# Shaping a nanobody to the helical face of a bacterial toxin

The surface this nanobody covers is mostly helical, with a stretch of loop near the start of the chain and a little of one strand. It belongs to a toxin from Alphaproteobacteria, and it mixes hydrophobic side chains with polar and charged ones.

Target sequence: MPVKRTPQAEADLINIFLESAQRFGTKQAEIYAAKLSACFELLETMPSMARERLEISPPVRVHFHGSHVIVYAVEGDDILLLRVLHERRDWERELQ

Starting nanobody: QLQLVESGGGLVQAGGSMRLSCAASGTDIVLAMGWHRQAPGKQRELVARIGKDTTTYDDSVKGRFTISRDNTKNTVYLQMNSLKVEDTAVYYCAAAGLPRGGGYHLRWYWGQGTQVTVSS

All structures and binding outcomes here are computed, not measured. Residues are numbered sequentially along each chain, without an antibody numbering scheme. CDR1, CDR2 and CDR3 are the nanobody's binding loops, and each trial is made from, and compared with, the best design so far.

## Trial 1: Leu31Gly + Trp108Tyr

What do smaller residues in CDR1 and CDR3 do?

Prediction: Leu31Gly + Trp108Tyr ranks about level with the start and is not kept. The binder's Trp108 lies against target Phe17, Leu18, Ala21, Thr26 and Glu30. Tyrosine retains Phe17, Thr26 and a backbone hydrogen bond to Glu30, while Gly31 nearly loses target Ile14. Other contacts shift too, and new ones with target Arg5 may offset the losses.

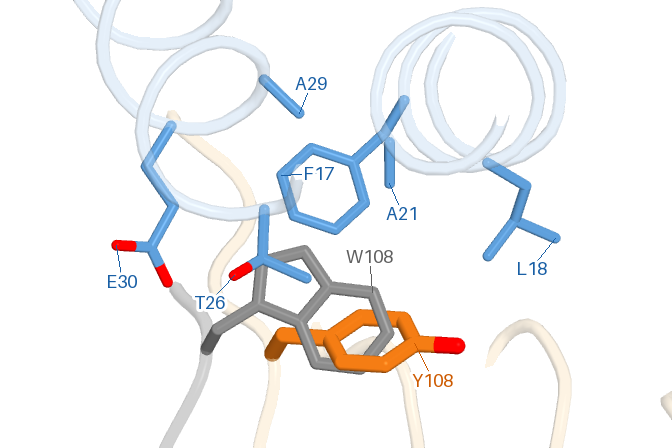
Trp108Tyr, with the old side chain in gray, the new in orange and target residues, including Phe17 and Thr26, in blue. In every panel, a dashed line is a polar contact in that particular model; the text counts only contacts that most of the models share.

## Trial 2: Trp108Gln

Can glutamine stand in for this tryptophan?

Prediction: Trp108Gln is expected to reduce affinity sharply. The variant cannot be placed reliably on the target. A flexible polar amide probably cannot replace the broad ring lying against target Phe17 and Leu18.

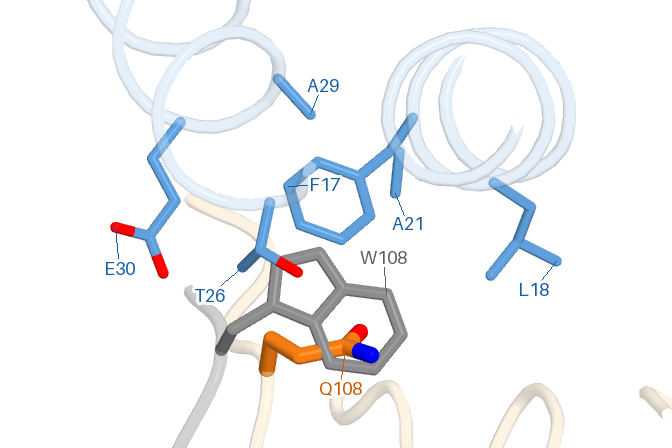
Trp108Gln beside target Phe17, Leu18 and Glu30.

## Trial 3: Gly102Phe + Trp108Tyr

What if tyrosine at 108 comes with a phenylalanine elsewhere in CDR3?

Prediction: Gly102Phe + Trp108Tyr ranks lower. Gly102 only grazes target Pro2, and the variant's contacts are uncertain. Tyr108 also appears in the neutral first trial, which casts suspicion on Phe102, but neither replacement is tested alone.

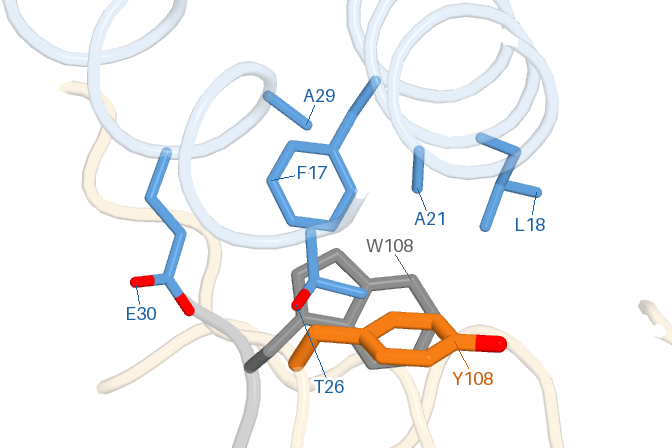
Trp108Tyr with target Phe17, Ala21 and Thr26.

## Trial 4: Gly51Tyr + Tyr104Leu

How does adding a ring to CDR2 and removing one from CDR3 play out?

Prediction: Gly51Tyr + Tyr104Leu is expected to enhance affinity and becomes the best design so far. Gly51 has no stable target contact, whereas Tyr51 reaches target Ile14 and Leu18. Tyr104 rests on target Leu13, and Leu104 adds Val3, Arg5 and Phe40, suggesting that a branched side chain suits this largely hydrophobic patch.

The binder's Leu106 also gains target Leu13, although its Arg49 loses a hydrogen bond to target Gln22. Either replacement, or both, could account for the gain.

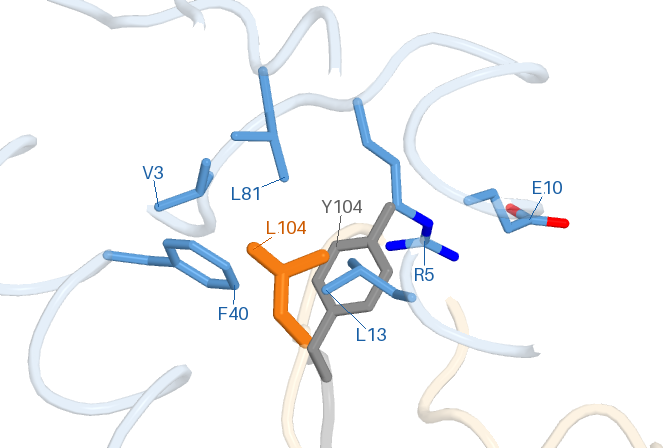
Tyr104Leu among target Val3, Arg5, Leu13 and Phe40.

## Trial 5: Trp108Arg

Does a positive charge suit position 108, next to target Glu30?

Prediction: Trp108Arg ranks far lower. No dependable binding geometry emerges. Any attraction to the glutamate seems too little to repay the loss of aromatic packing.

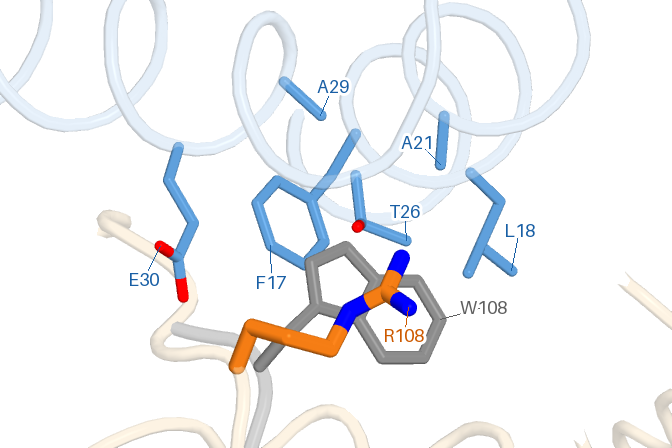
Trp108Arg laid onto the earlier design's pose, near target Phe17 and Glu30.

## Trial 6: Leu104Tyr + Leu106Asp

What happens when two CDR3 leucines become tyrosine and aspartate?

Prediction: Leu104Tyr + Leu106Asp is predicted to be severely damaging. The new contacts are unclear, but Leu106 sits against target Leu13 and Phe17, where burying a charge should be costly. Undoing Leu104 may contribute too.

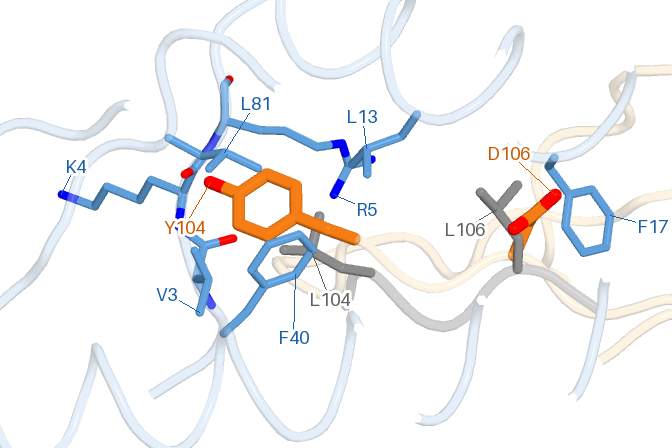
Leu104Tyr + Leu106Asp overlaid on the earlier pose, with target Leu13, Phe17 and Phe40.

## Trial 7: Ala96Arg + Gly102Leu

How does CDR3 respond when two small residues grow?

Prediction: Ala96Arg + Gly102Leu ranks much lower. The variant has no trustworthy placement. Ala96 touches target Phe17, where a long, charged arginine may not fit, though this trial cannot separate the two replacements.

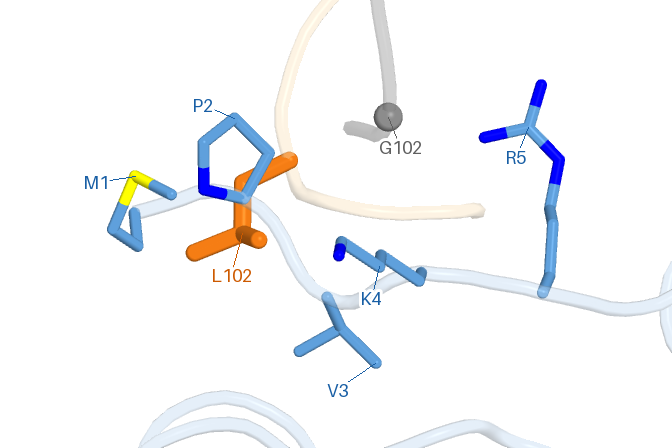
Gly102Leu laid onto the earlier pose, beside target Pro2, Val3 and Arg5.

## Trial 8: His105Pro + Trp108Leu

What about proline and leucine in place of two aromatic CDR3 residues?

Prediction: His105Pro + Trp108Leu is expected to reduce affinity greatly. His105 meets target Ala33, Ala34 and Ser37. Proline could distort the loop, and leucine offers less surface than tryptophan, but without a reliable structure both explanations are tentative.

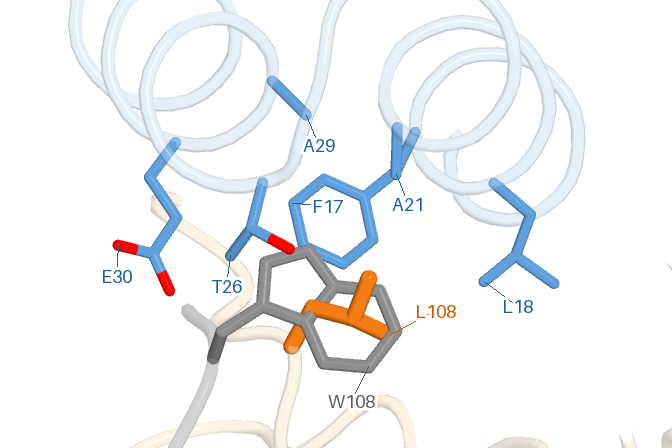
Trp108Leu with target Phe17, Leu18 and Thr26.

## Trial 9: Leu98Trp + Gly102Leu

What does more hydrophobic bulk in CDR3 do?

Prediction: Leu98Trp + Gly102Leu is predicted to be advantageous, and both replacements carry forward. Leu98 contacts target Arg5 and Glu10, Trp98 keeps only Glu10, and Leu102 just brushes Pro2, so the contacts do not explain the gain. Leu102's presence here does make Arg96 the likelier culprit in trial 7.

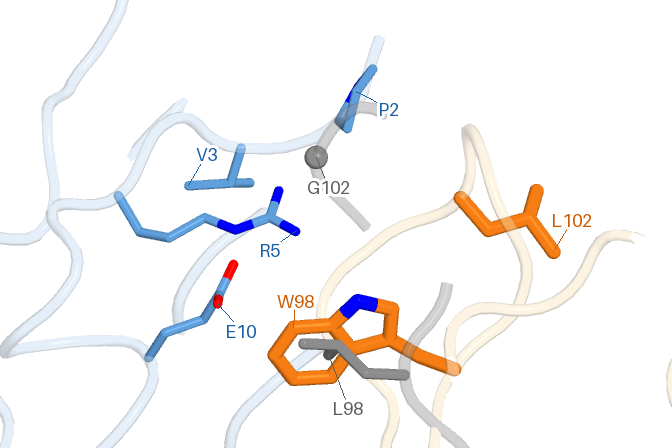
Leu98Trp + Gly102Leu near target Pro2, Arg5 and Glu10.

## Trial 10: Arg107Phe

Does it matter if the CDR3 arginine between Leu106 and Trp108 turns aromatic?

Prediction: Arg107Phe is predicted to be tolerated but is not adopted. Both side chains merely skim target Phe17 and Glu30, which may be why such different chemistry changes so little.

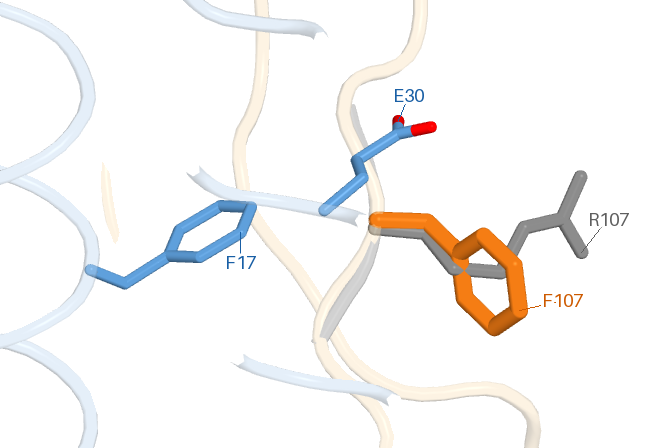
Arg107Phe alongside target Phe17 and Glu30.

## Trial 11: Arg49Leu

How does leucine compare with arginine in CDR2?

Prediction: Arg49Leu ranks about the same, so arginine stays. Arg49 leans on target Leu18, which the shorter leucine hardly reaches. That contact appears dispensable.

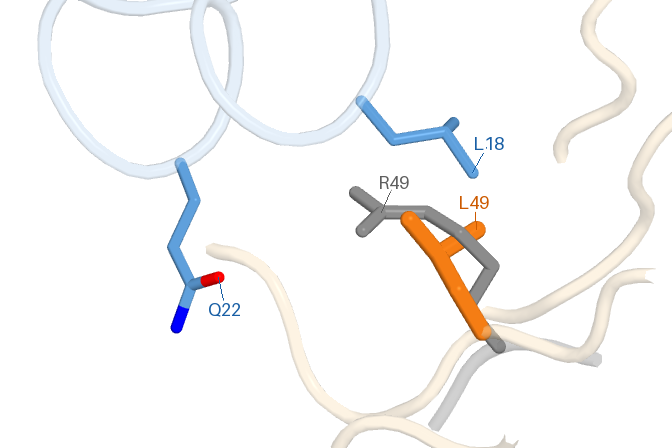
Arg49Leu near target Leu18 and Gln22.

## Trial 12: Trp98Met + Leu102Arg

What follows from putting two long, flexible side chains in CDR3?

Prediction: Trp98Met + Leu102Arg leaves expected affinity about unchanged and is set aside. Arg102 forms a salt bridge with target Glu44 and a hydrogen bond between its backbone and that of target Val3. Met98 has only glancing contact with target Arg5 and Glu10, so gains and losses may cancel.

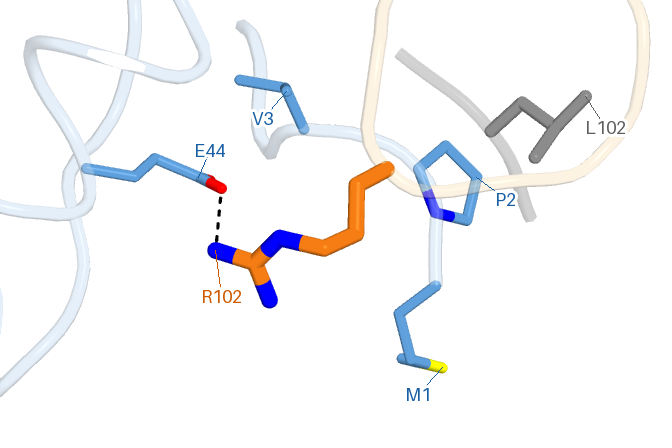
Leu102Arg with target Val3 and Glu44, the old binder laid onto the new pose.

## Trial 13: Leu102Asn + Leu106Tyr

Can asparagine and tyrosine take over from these CDR3 leucines?

Prediction: Leu102Asn + Leu106Tyr ranks far lower. Its position on the target is uncertain. Leu102 is peripheral while Leu106 nestles among target Leu13, Ile14 and Phe17, making the tyrosine the more plausible cause.

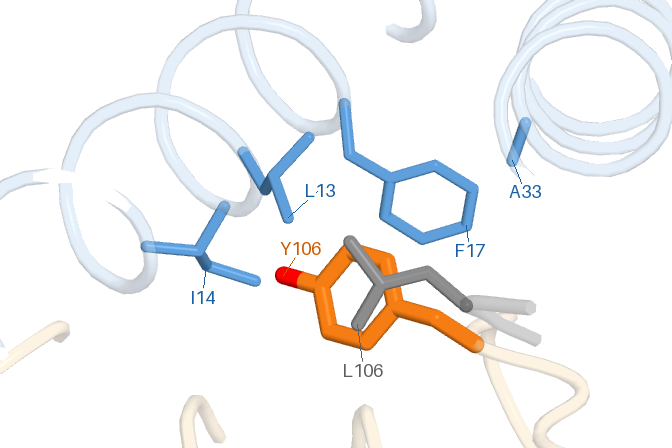
Leu106Tyr superimposed on the earlier pose, with target Leu13, Ile14 and Phe17.

## Trial 14: Leu106Phe

What does a ring without the hydroxyl do at 106?

Prediction: Leu106Phe is predicted to be highly damaging. Phenylalanine touches target Leu13, Ile14 and Phe17 just as leucine does, so contacts alone do not explain the drop. The site probably depends on size and shape as well as hydrophobicity.

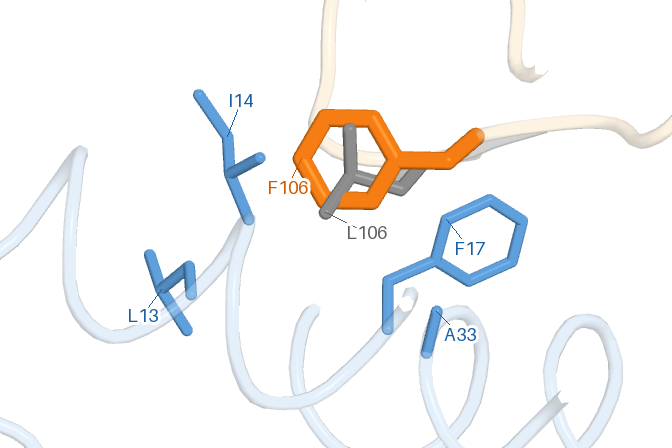
Leu106Phe among target Leu13, Ile14 and Phe17.

## Trial 15: Leu102Gly

What if position 102 returns to glycine?

Prediction: Leu102Gly ranks higher and is kept. Gly102 only grazes target Pro2 and Val3, but the binder's Trp98 now reaches target Leu13, and its Trp108 gains a hydrogen bond to the backbone of target Thr26. Glycine's flexibility may let the loop settle.

This design differs from that of trial 4 only by Leu98Trp, so the tryptophan can now be credited with a predicted benefit.

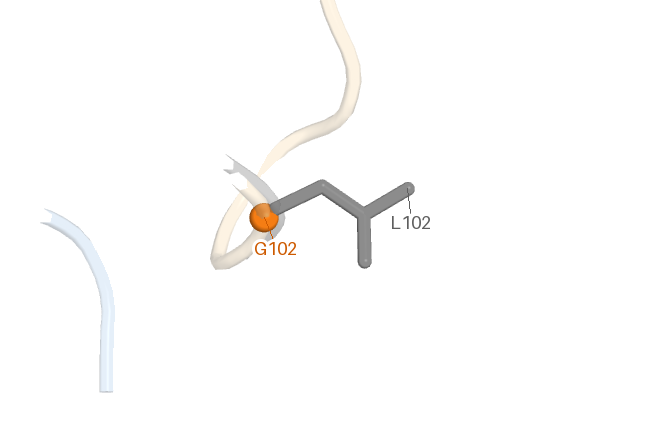
Leu102Gly, with no target residue close enough to be drawn.

## Trial 16: Leu31Ile

Does moving a side-chain branch in CDR1 make a difference?

Prediction: Leu31Ile ranks about level and is not carried forward. Ile31 keeps target Ile14 but loses Glu10. The binder's Trp98 picks up target Ile14 while its Arg49 and Leu104 shed contacts, apparently an even trade.

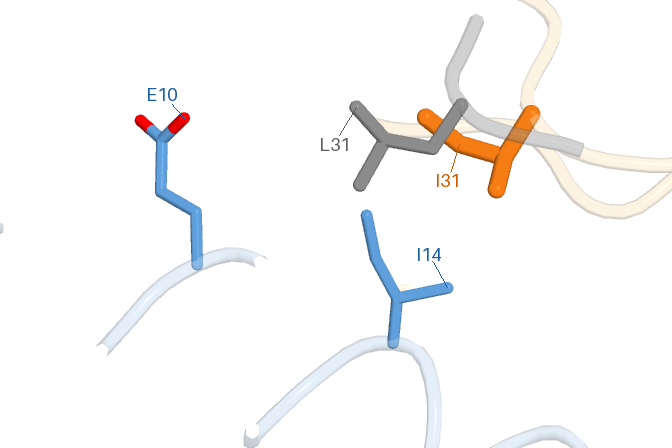
Leu31Ile beside target Glu10 and Ile14.

## The final design

The overall best is the design from trial 15. It carries Gly51Tyr + Leu98Trp + Tyr104Leu, ranks far higher than the start and has a confidently predicted interface.

Final sequence: QLQLVESGGGLVQAGGSMRLSCAASGTDIVLAMGWHRQAPGKQRELVARIYKDTTTYDDSVKGRFTISRDNTKNTVYLQMNSLKVEDTAVYYCAAAGWPRGGGLHLRWYWGQGTQVTVSS

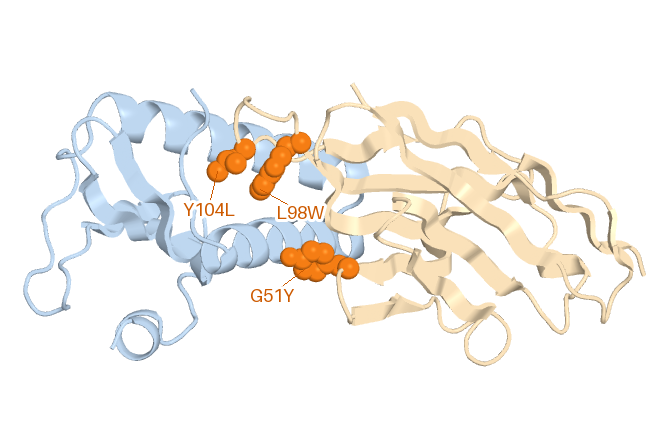
The whole final complex, with the target pale blue, the binder pale orange and side chains that differ from the start as orange spheres.

## What this target wants

The predictions favor a hydrophobic CDR3 fitted around target Leu13, Ile14, Phe17 and Leu18. Binder position 106 prefers leucine, and 108 a broad aromatic: tryptophan is the best supported, with tyrosine tolerated in one pairing. Tryptophan is also favored at 98, against target Arg5, Glu10 and Leu13, along with glycine at 102.

The binder's Tyr51 and Leu104 are favored as a pair, covering target Ile14 and the patch around Val3 and Phe40. Its Ala96 and His105 seem worth keeping, although each is changed only in combination. Positions 31, 49 and 107 accept the replacements tried.

The predictions argue most directly against glutamine or arginine at 108 and phenylalanine at 106. Paired trials add cautions against aspartate or tyrosine at 106, arginine at 96, and proline at 105 together with leucine at 108.